The target is an HPt domain-containing protein from Bacteroidota. All structures and outcomes here are computed rather than measured, with each mutation judged by how a structure prediction model rates the interface.

Target sequence: MLDKAIFASNYEIFDKEIVREIIDIYITEYPDRMSKLEELINLGDLDQIYKAAHSLKGVTANFFDKESEDLARTIEEKGRAGDSNGLKDLFVKLKASTDKLVIELETLKKDYS

Starting design: GILEVLEELVKGIKDPKAKKKAEKVLKKIKELDAANNPADIPELEKLFFEVNDLHGDAGEEAKPFYVKAKLFILEIIRKLRKMLQ

Co-folded model of the target and the binder:
Amino acid sequence: MLDKAIFASNYEIFDKEIVREIIDIYITEYPDRMSKLEELINLGDLDQIYKAAHSLKGVTANFFDKESEDLARTIEEKGRAGDSNGLKDLFVKLKASTDKLVIELETLKKDYS
Amino acid sequence: GILEVLEELVKGIKDPKAKKKAEKVLKKIKELDAANNPADIPELEKLFFEVNDLHGDAGEEAKPFYVKAKLFILEIIRKLRKMLQ
């Protein structure tokens, strides 16, 4: 769940079109990020899982969704540790959380037109 | 402006290692902004992704800087792209 008050507070100094742009980048890249992370988990490529989850954690951090960020961090940590256990279940939880985030961002970006 | 906000956010970072990382990012942003050269767009795009990685690892006191630094980088890229039109 995105924290709308923290989001607005952090971005009030920027033109609306720039704030919309950071939102649009996330939404646009999101399907490929999820597809790639799922593929990597199915292959068991733990180094690439680490790198993909790390990148996702970074881009997600702009939207102040603690649940989504924490799930990305957990997958990252397991990839770094070489621990494949539970990654598929974590991916399901992550995708559910970030799918909600994307829906929230589609609504929120209307305030930045 | 935004650059002054970024400077104040870096000054507010207490942890020396975290502050040094943010200072390096801010220095690079300032250099590319001042250069005002559309040929630097690929370097700015690379910096955006690097800041993404740093933001993901940042402690709470440094997160406000990285949040805003990403948007400032996008602002610079947008300005430079308009110069190419």
């Amino acid at each position: 769940m995105l924290d709308k008050a923290i989001f607005a507070s952090n971005y009030e100094i920027f033109d609306k079109e720039i704030v919309r742009e950071i939102i649009d980048i996330y939404i646009t890249e999101y399907p490929d990020r999820m597809s790639k992370l799922e593929e990597l988990i199915n292959l068991g490529d733990l180094d690439q899982i680490y790198k993909a989850a790390h990148s996702l954690k970074g881009v997600t951090a702009n939207f102040f969704d603690k649940e989504s960020e924490d799930l990305a961090r957990t997958i990252e940590e397991k990839g770094r540790a070489g621990d494949s256990n539970g990654l598929k279940d974590l991916f399901v939880k992550l995708k559910a959380s970030t799918d909600k985030l994307v829906i929230e961002l589609e609504t929120l970006k209307k305030d930045y037109s | 402006g935004i650059l002054e906000v970024l400077e104040e956010l870096v000054k507010g970072i207490k942890d020396p290692k975290a502050k040094k990382k943010a200072e390096k990012v801010l220095k690079k942003i300032k250099e590319l902004d001042a250069a005002n050269n559309p040929a630097d767009i690929p370097e700015l795009e690379k910096l955006f992704f690097e800041v993404n990685d740093l933001h993901g690892d940042a402690g709470e006191e440094a997160k406000p800087f990285y949040v805003k630094a990403k948007l400032f980088i996008l602002e610079i890229i947008r300005k430079l792209r308009k110069m190419l039109q």

The 85-residue binder meets the target mainly through helices 3 and 4. On helix 4, V67, K68, L71 and L74 cover a largely hydrophobic target patch that includes Y11, I13, F14, I18, I22 and F64. Binder K68 and K70 hydrogen-bond to target N10 and N62, while K63 and R78 form salt bridges with target glutamates. Helix 3 runs along the target's H54 to A61, and helix 1 reaches its I13 and F14.

## Step 1: N52R+L71V+L74R+R78L

This variant ranks far lower than the start. The new arginines find salt bridges, R52 with target E29 and R74 with target E21, but R52 also sits near the target's positive R33. Binder positions 71 and 74 both let go of target I22, and L78 cannot keep the salt bridges to target E17 and E21. The new charge pairs apparently fail to offset these losses.

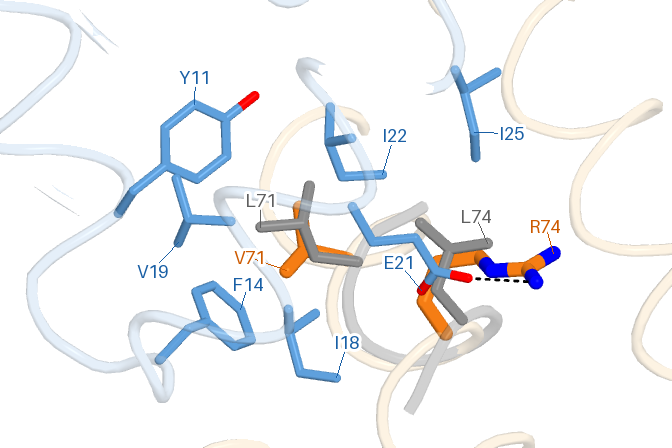
L71V and L74R near target Y11, F14, I18, E21 and I22, with old side chains gray, new ones orange and target residues blue. Each close-up shows one of several predicted models, with close polar atoms joined by dashes; the text counts only contacts that most of the models share.

## Step 2: H55S+G56Y+V67Y+K70M

Predicted affinity falls sharply. Binder Y56 gains hydrogen bonds to target K57 and E76, but S55 leaves target A61, Y67 leaves target Y11, and M70 cannot hydrogen-bond to target G58 or N62. The salt bridge from binder K63 also disappears, so the damage could have several sources.

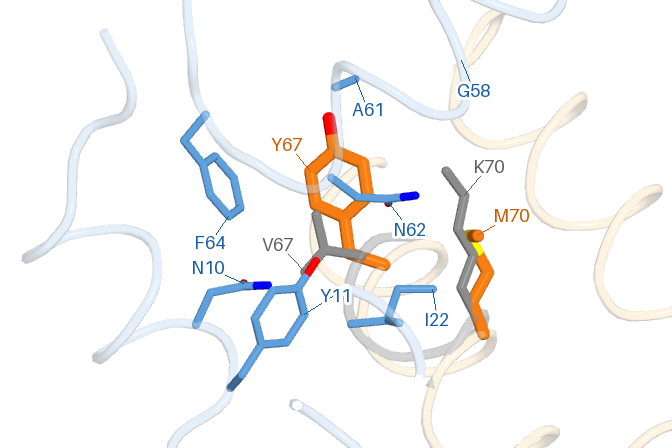
V67Y and K70M beside target Y11, G58, A61, N62 and F64.

## Step 3: V5E+P64L+F72Q+R78I

The design ranks much lower, and the model cannot place it reliably. E5 puts a charge where valine met target I13, and I78 cannot pair with target E17 or E21. Binder positions 64 and 72 had little target contact, so any effect there may act through the binder's fold.

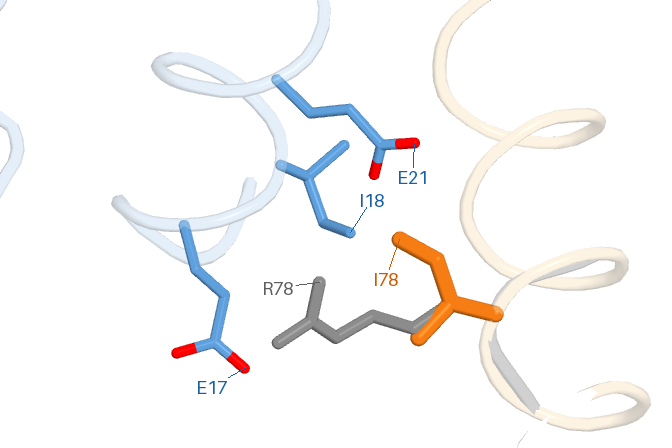
R78I near target E17, I18 and E21, with the variant laid onto the earlier design's pose.

## Step 4: K68E

This single mutation brings a steep fall in predicted affinity and leaves the binding mode uncertain. The lysine hydrogen-bonded to target N10 and lay against target I13 and F14. Glutamate is shorter and has no donor in its side chain, so it probably fills neither role well. It also brings negative charge to an already acidic region.

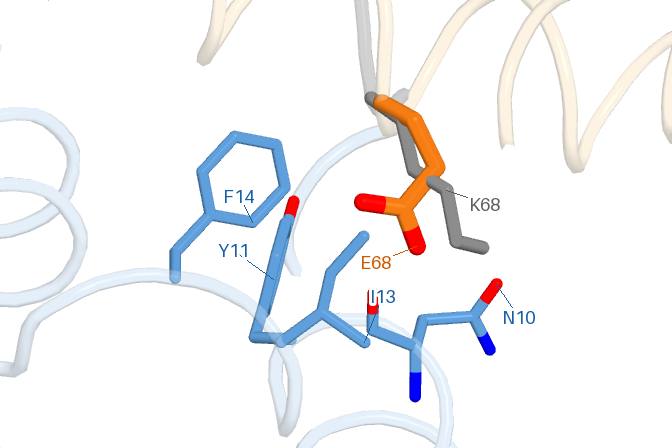
K68E beside target N10, Y11, I13 and F14.

## Step 5: I2V+F48Y+N52Q+R78M

The result ranks lower than the start. Binder V2 and Q52 keep their neighbors, while Y48 only grazes target I22. M78 still rests on target E17 and I18 but has no charge to pair with E17 and E21. That is a plausible cost, though it is not tested alone.

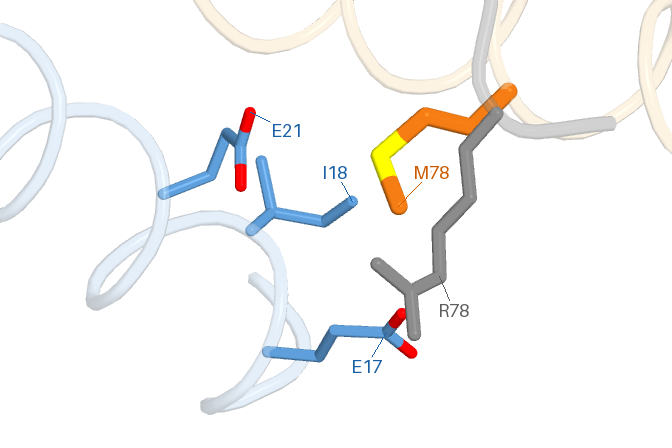
R78M against target E17, I18 and E21.

## Step 6: V5F+V67L+K70R+L71Y

Predicted affinity drops a long way, and no dependable pose emerges. Every mutation enlarges an interface side chain. Binder positions 67 and 71 already sat against target Y11 and its hydrophobic neighbors, so crowding is a reasonable guess.

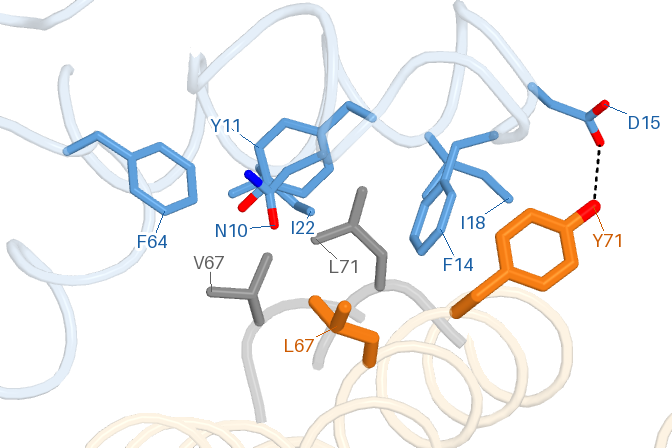
L71Y and V67L near target Y11, F14, I18, I22 and F64.

## Step 7: N52E

The variant ranks lower. Glutamate lies against target G58 and V59 just as asparagine did. Elsewhere, binder L74 leaves target I25, and the backbone hydrogen bonds from binder D53 and V67 are lost. The longer side chain may shift the binder, but the contacts offer no clear cause.

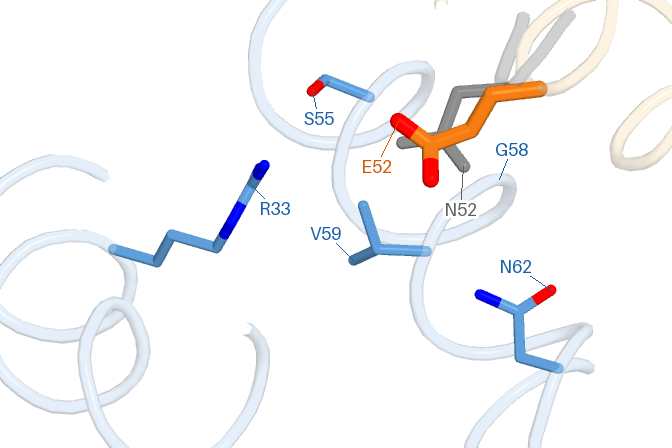
N52E near target S55, G58, V59 and N62.

## Step 8: H55V+K68M+K70F+L74F

Predicted affinity falls heavily. The new side chains all find hydrophobic contacts, with F70 reaching target I22 and F74 adding target I18. Replacing the lysines, however, removes their hydrogen bonds to target N10, G58 and N62. Extra hydrophobic surface seems a poor substitute, and the aromatic rings may also crowd the site.

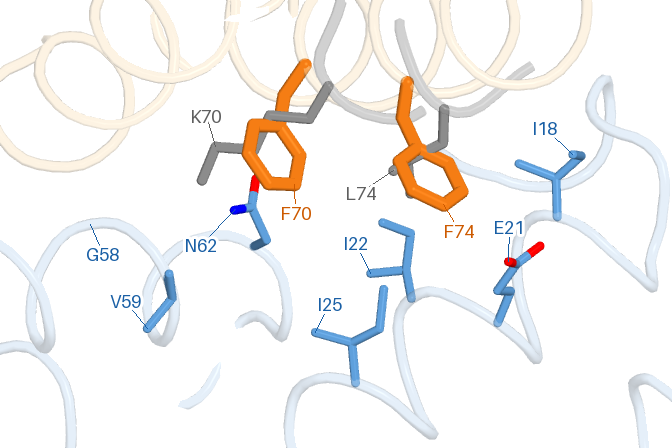
L74F and K70F near target I18, I22, I25, G58 and N62.

## Step 9: N52H+H55A+K63R+K70R

The ranking is essentially unchanged, so the start remains the best design so far. Binder H52 gains a hydrogen bond to target S55, while A55 has little contact. R63 keeps the salt bridge to target E69, and R70 keeps the hydrogen bond to target N62. Arginine probably preserves the main work of both lysines.

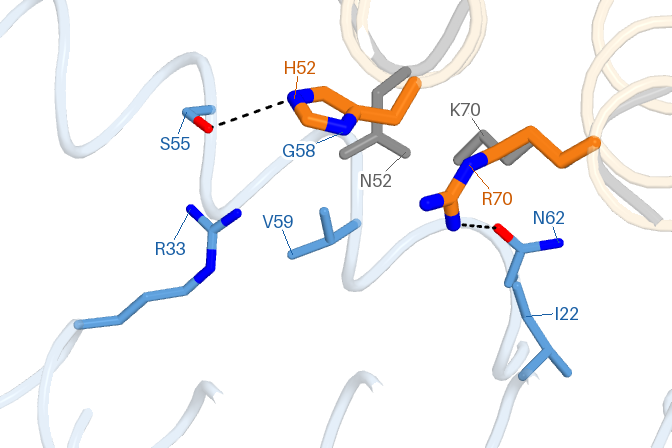
N52H and K70R near target S55, G58, V59 and N62.

## Step 10: L71A

Predicted affinity rises, and this becomes the best design so far. Alanine keeps contact with target Y11 and F14 but gives up I18, V19 and I22, so the gain comes with less contact. One inference is that leucine is too bulky here and a methyl group lets helix 4 settle more comfortably. The backbone hydrogen bonds from binder D53 and V67 vanish too, which suggests their loss in earlier steps was not decisive.

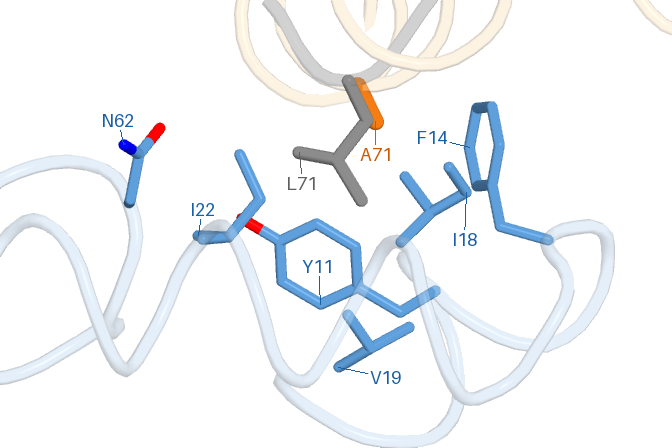
L71A facing target Y11, F14, I18, V19 and I22.

## Step 11: A71W

Tryptophan ranks far below the L71A design, and the model finds no convincing placement. The largest side chain now occupies the spot where a methyl group met target Y11 and F14. This supports the idea that room there is limited.

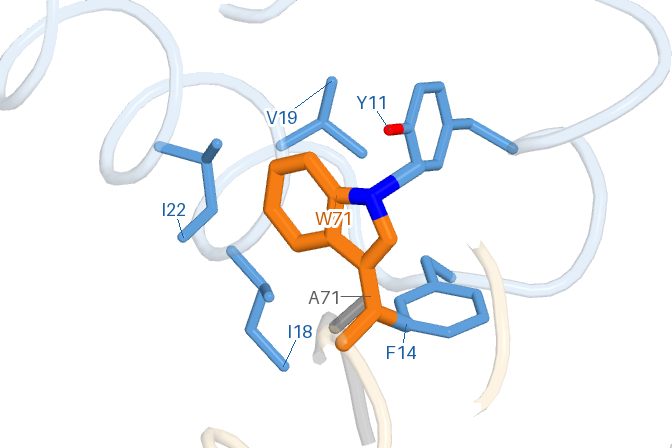
A71W facing target Y11, F14, I18, V19 and I22.

## Step 12: L80H

Predicted affinity holds about level, and the mutation is not kept. Neither leucine nor histidine at this helix 4 position makes lasting contact with the target, which fits the lack of effect.

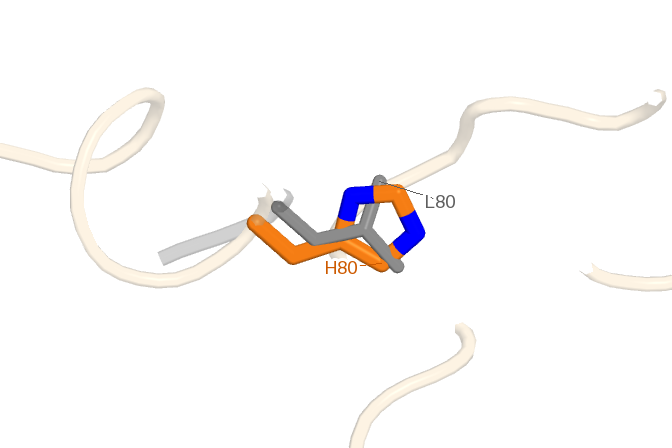
L80H, with no target residue close enough to be drawn.

## Step 13: I13L+N37D+F48R+G56A

This variant ranks higher, and all four mutations join L71A in the best design so far. Binder positions 13 and 37 lie in loops with no steady target contact, and R48 only brushes target I25. A56 keeps the backbone hydrogen bond to target K57 and adds packing against target H54. Alanine also favors a helix more than glycine does, making G56A an attractive explanation, though it is not isolated.

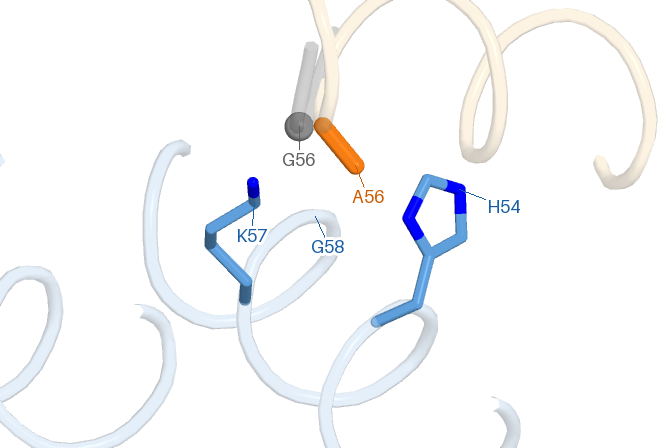
G56A beside target H54, K57 and G58.

## Step 14: I2V+A56F+K63E+E75R

The ranking drops far below the step 13 design. Binder V2 and R75 keep their packing, and F56 spreads across target H54, K57 and E76. E63 replaces the salt bridge to target E69 with a pair of like charges. That repulsion is a likely cost, and the bulk of F56 may add to it.

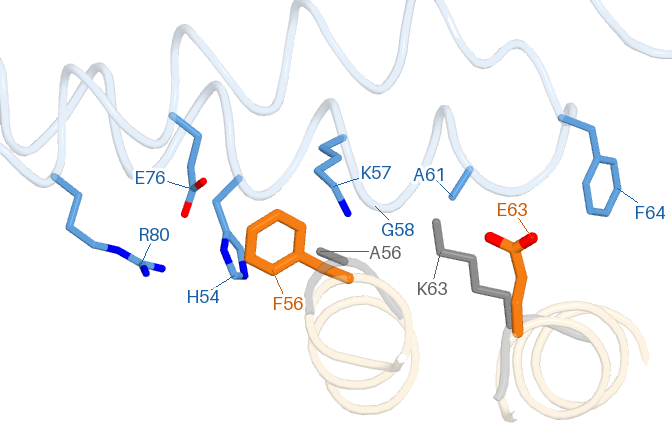
A56F and K63E near target H54, K57, A61, F64 and E76.

## Step 15: R48D+N52D+D53E+R78Q

There is no appreciable change in predicted affinity, and the step 13 design stays. Binder Q78 trades the salt bridge with target E21 for a hydrogen bond to E17, and E53 hydrogen-bonds to target H54. Binder K70 loses its hydrogen bonds, while H55 gains one to target N62. Polar contacts here seem partly interchangeable, and position 78 can do without a charge in this combination.

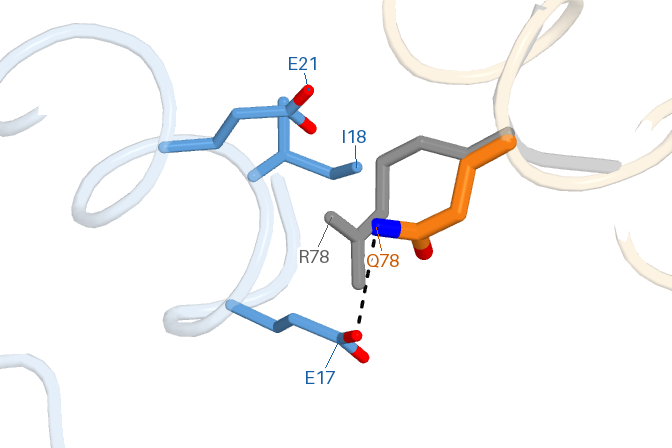
R78Q against target E17, I18 and E21.

## Step 16: I2V+R48F+N52E+A56G

The design ranks lower. Returning to glycine at binder position 56 removes the packing against target H54 and the backbone hydrogen bond to K57. E52 loses asparagine's hydrogen bonds to the target backbone at S55 and V59. N52E was already unfavorable alone in step 7, so this result cannot establish the value of A56.

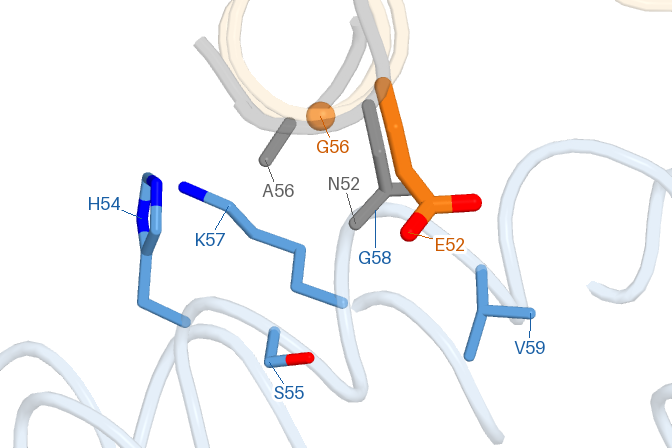
N52E and A56G along target H54, S55, K57, G58 and V59.

## Step 17: A71K

Predicted affinity falls steeply. Lysine hydrogen-bonds to target Y11 and reaches F14, I18 and I22, making more contact than alanine. It also pushes a long, charged side chain into a tight hydrophobic patch, which probably costs more than those contacts return.

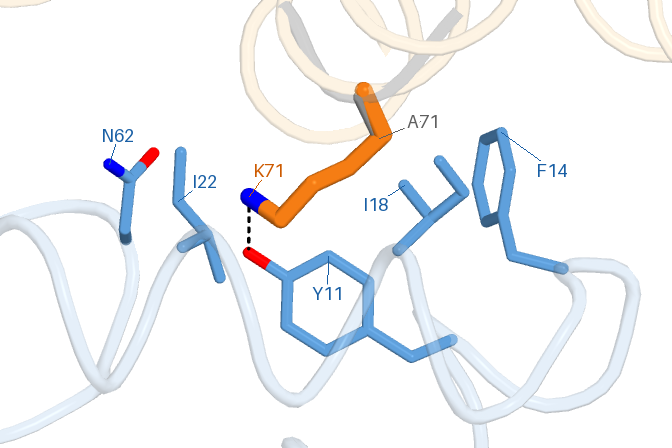
A71K among target Y11, F14, I18 and I22.

## Step 18: V67K+K70R+F72L+E75R

This combination ranks far lower, with no reliable pose. K67 puts a charge where valine met the rings of target Y11 and F64, making it a natural suspect. K70R was tolerated within step 9, but neither it nor the other mutations can be ruled out.

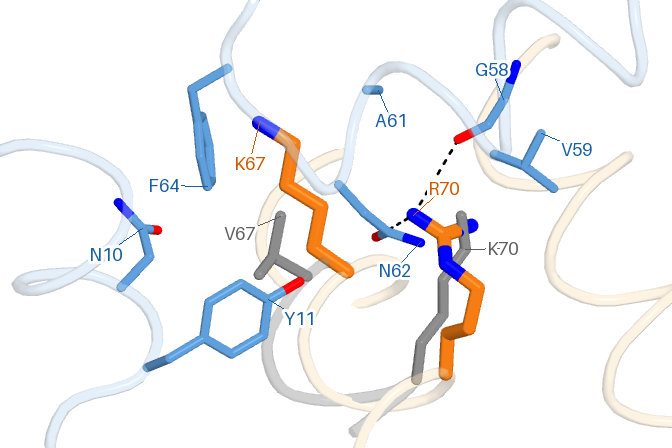
V67K and K70R near target Y11, G58, N62 and F64.

## What this target wants

The best design overall comes from step 13 and carries I13L+N37D+F48R+G56A+L71A. It ranks far higher than the start, and its predicted interface is confident.

Final design: GILEVLEELVKGLKDPKAKKKAEKVLKKIKELDAANDPADIPELEKLRFEVNDLHADAGEEAKPFYVKAKAFILEIIRKLRKMLQ

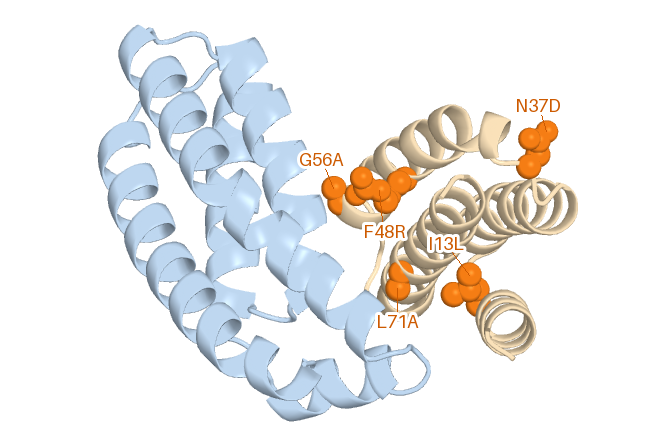
The final complex, with the target pale blue, the binder pale orange and the side chains that differ from the start as orange spheres.

The predictions favor a helix 4 that fits closely against the target's hydrophobic patch. The clearest evidence comes from single mutations. Binder position 71, facing target F14, does better with alanine than with leucine, and far worse with tryptophan or lysine. Position 68 strongly prefers lysine to glutamate, probably because it both packs on target I13 and F14 and hydrogen-bonds to N10. On helix 3, position 52 prefers asparagine to glutamate, and in the final design it hydrogen-bonds to the target backbone.

The other preferences rest on combined mutations and are less certain. The predictions favor modest hydrophobic side chains at binder 67 and 74, valine against target Y11 and F64 and leucine against I25, with alanine at 56 beside target H54. They also favor lysine or arginine at 63 for target E69, a hydrogen-bond donor at 70 near target N62, and arginine or glutamine at 78 near target E17 and E21.

The changes to avoid, by these predictions, are bulk or charge at 67 and 71, acids at 63 and 68, and hydrophobic replacements for the polar side chains at 70 and 78. Added contacts alone are a poor guide on this surface, where a smaller side chain can rank higher.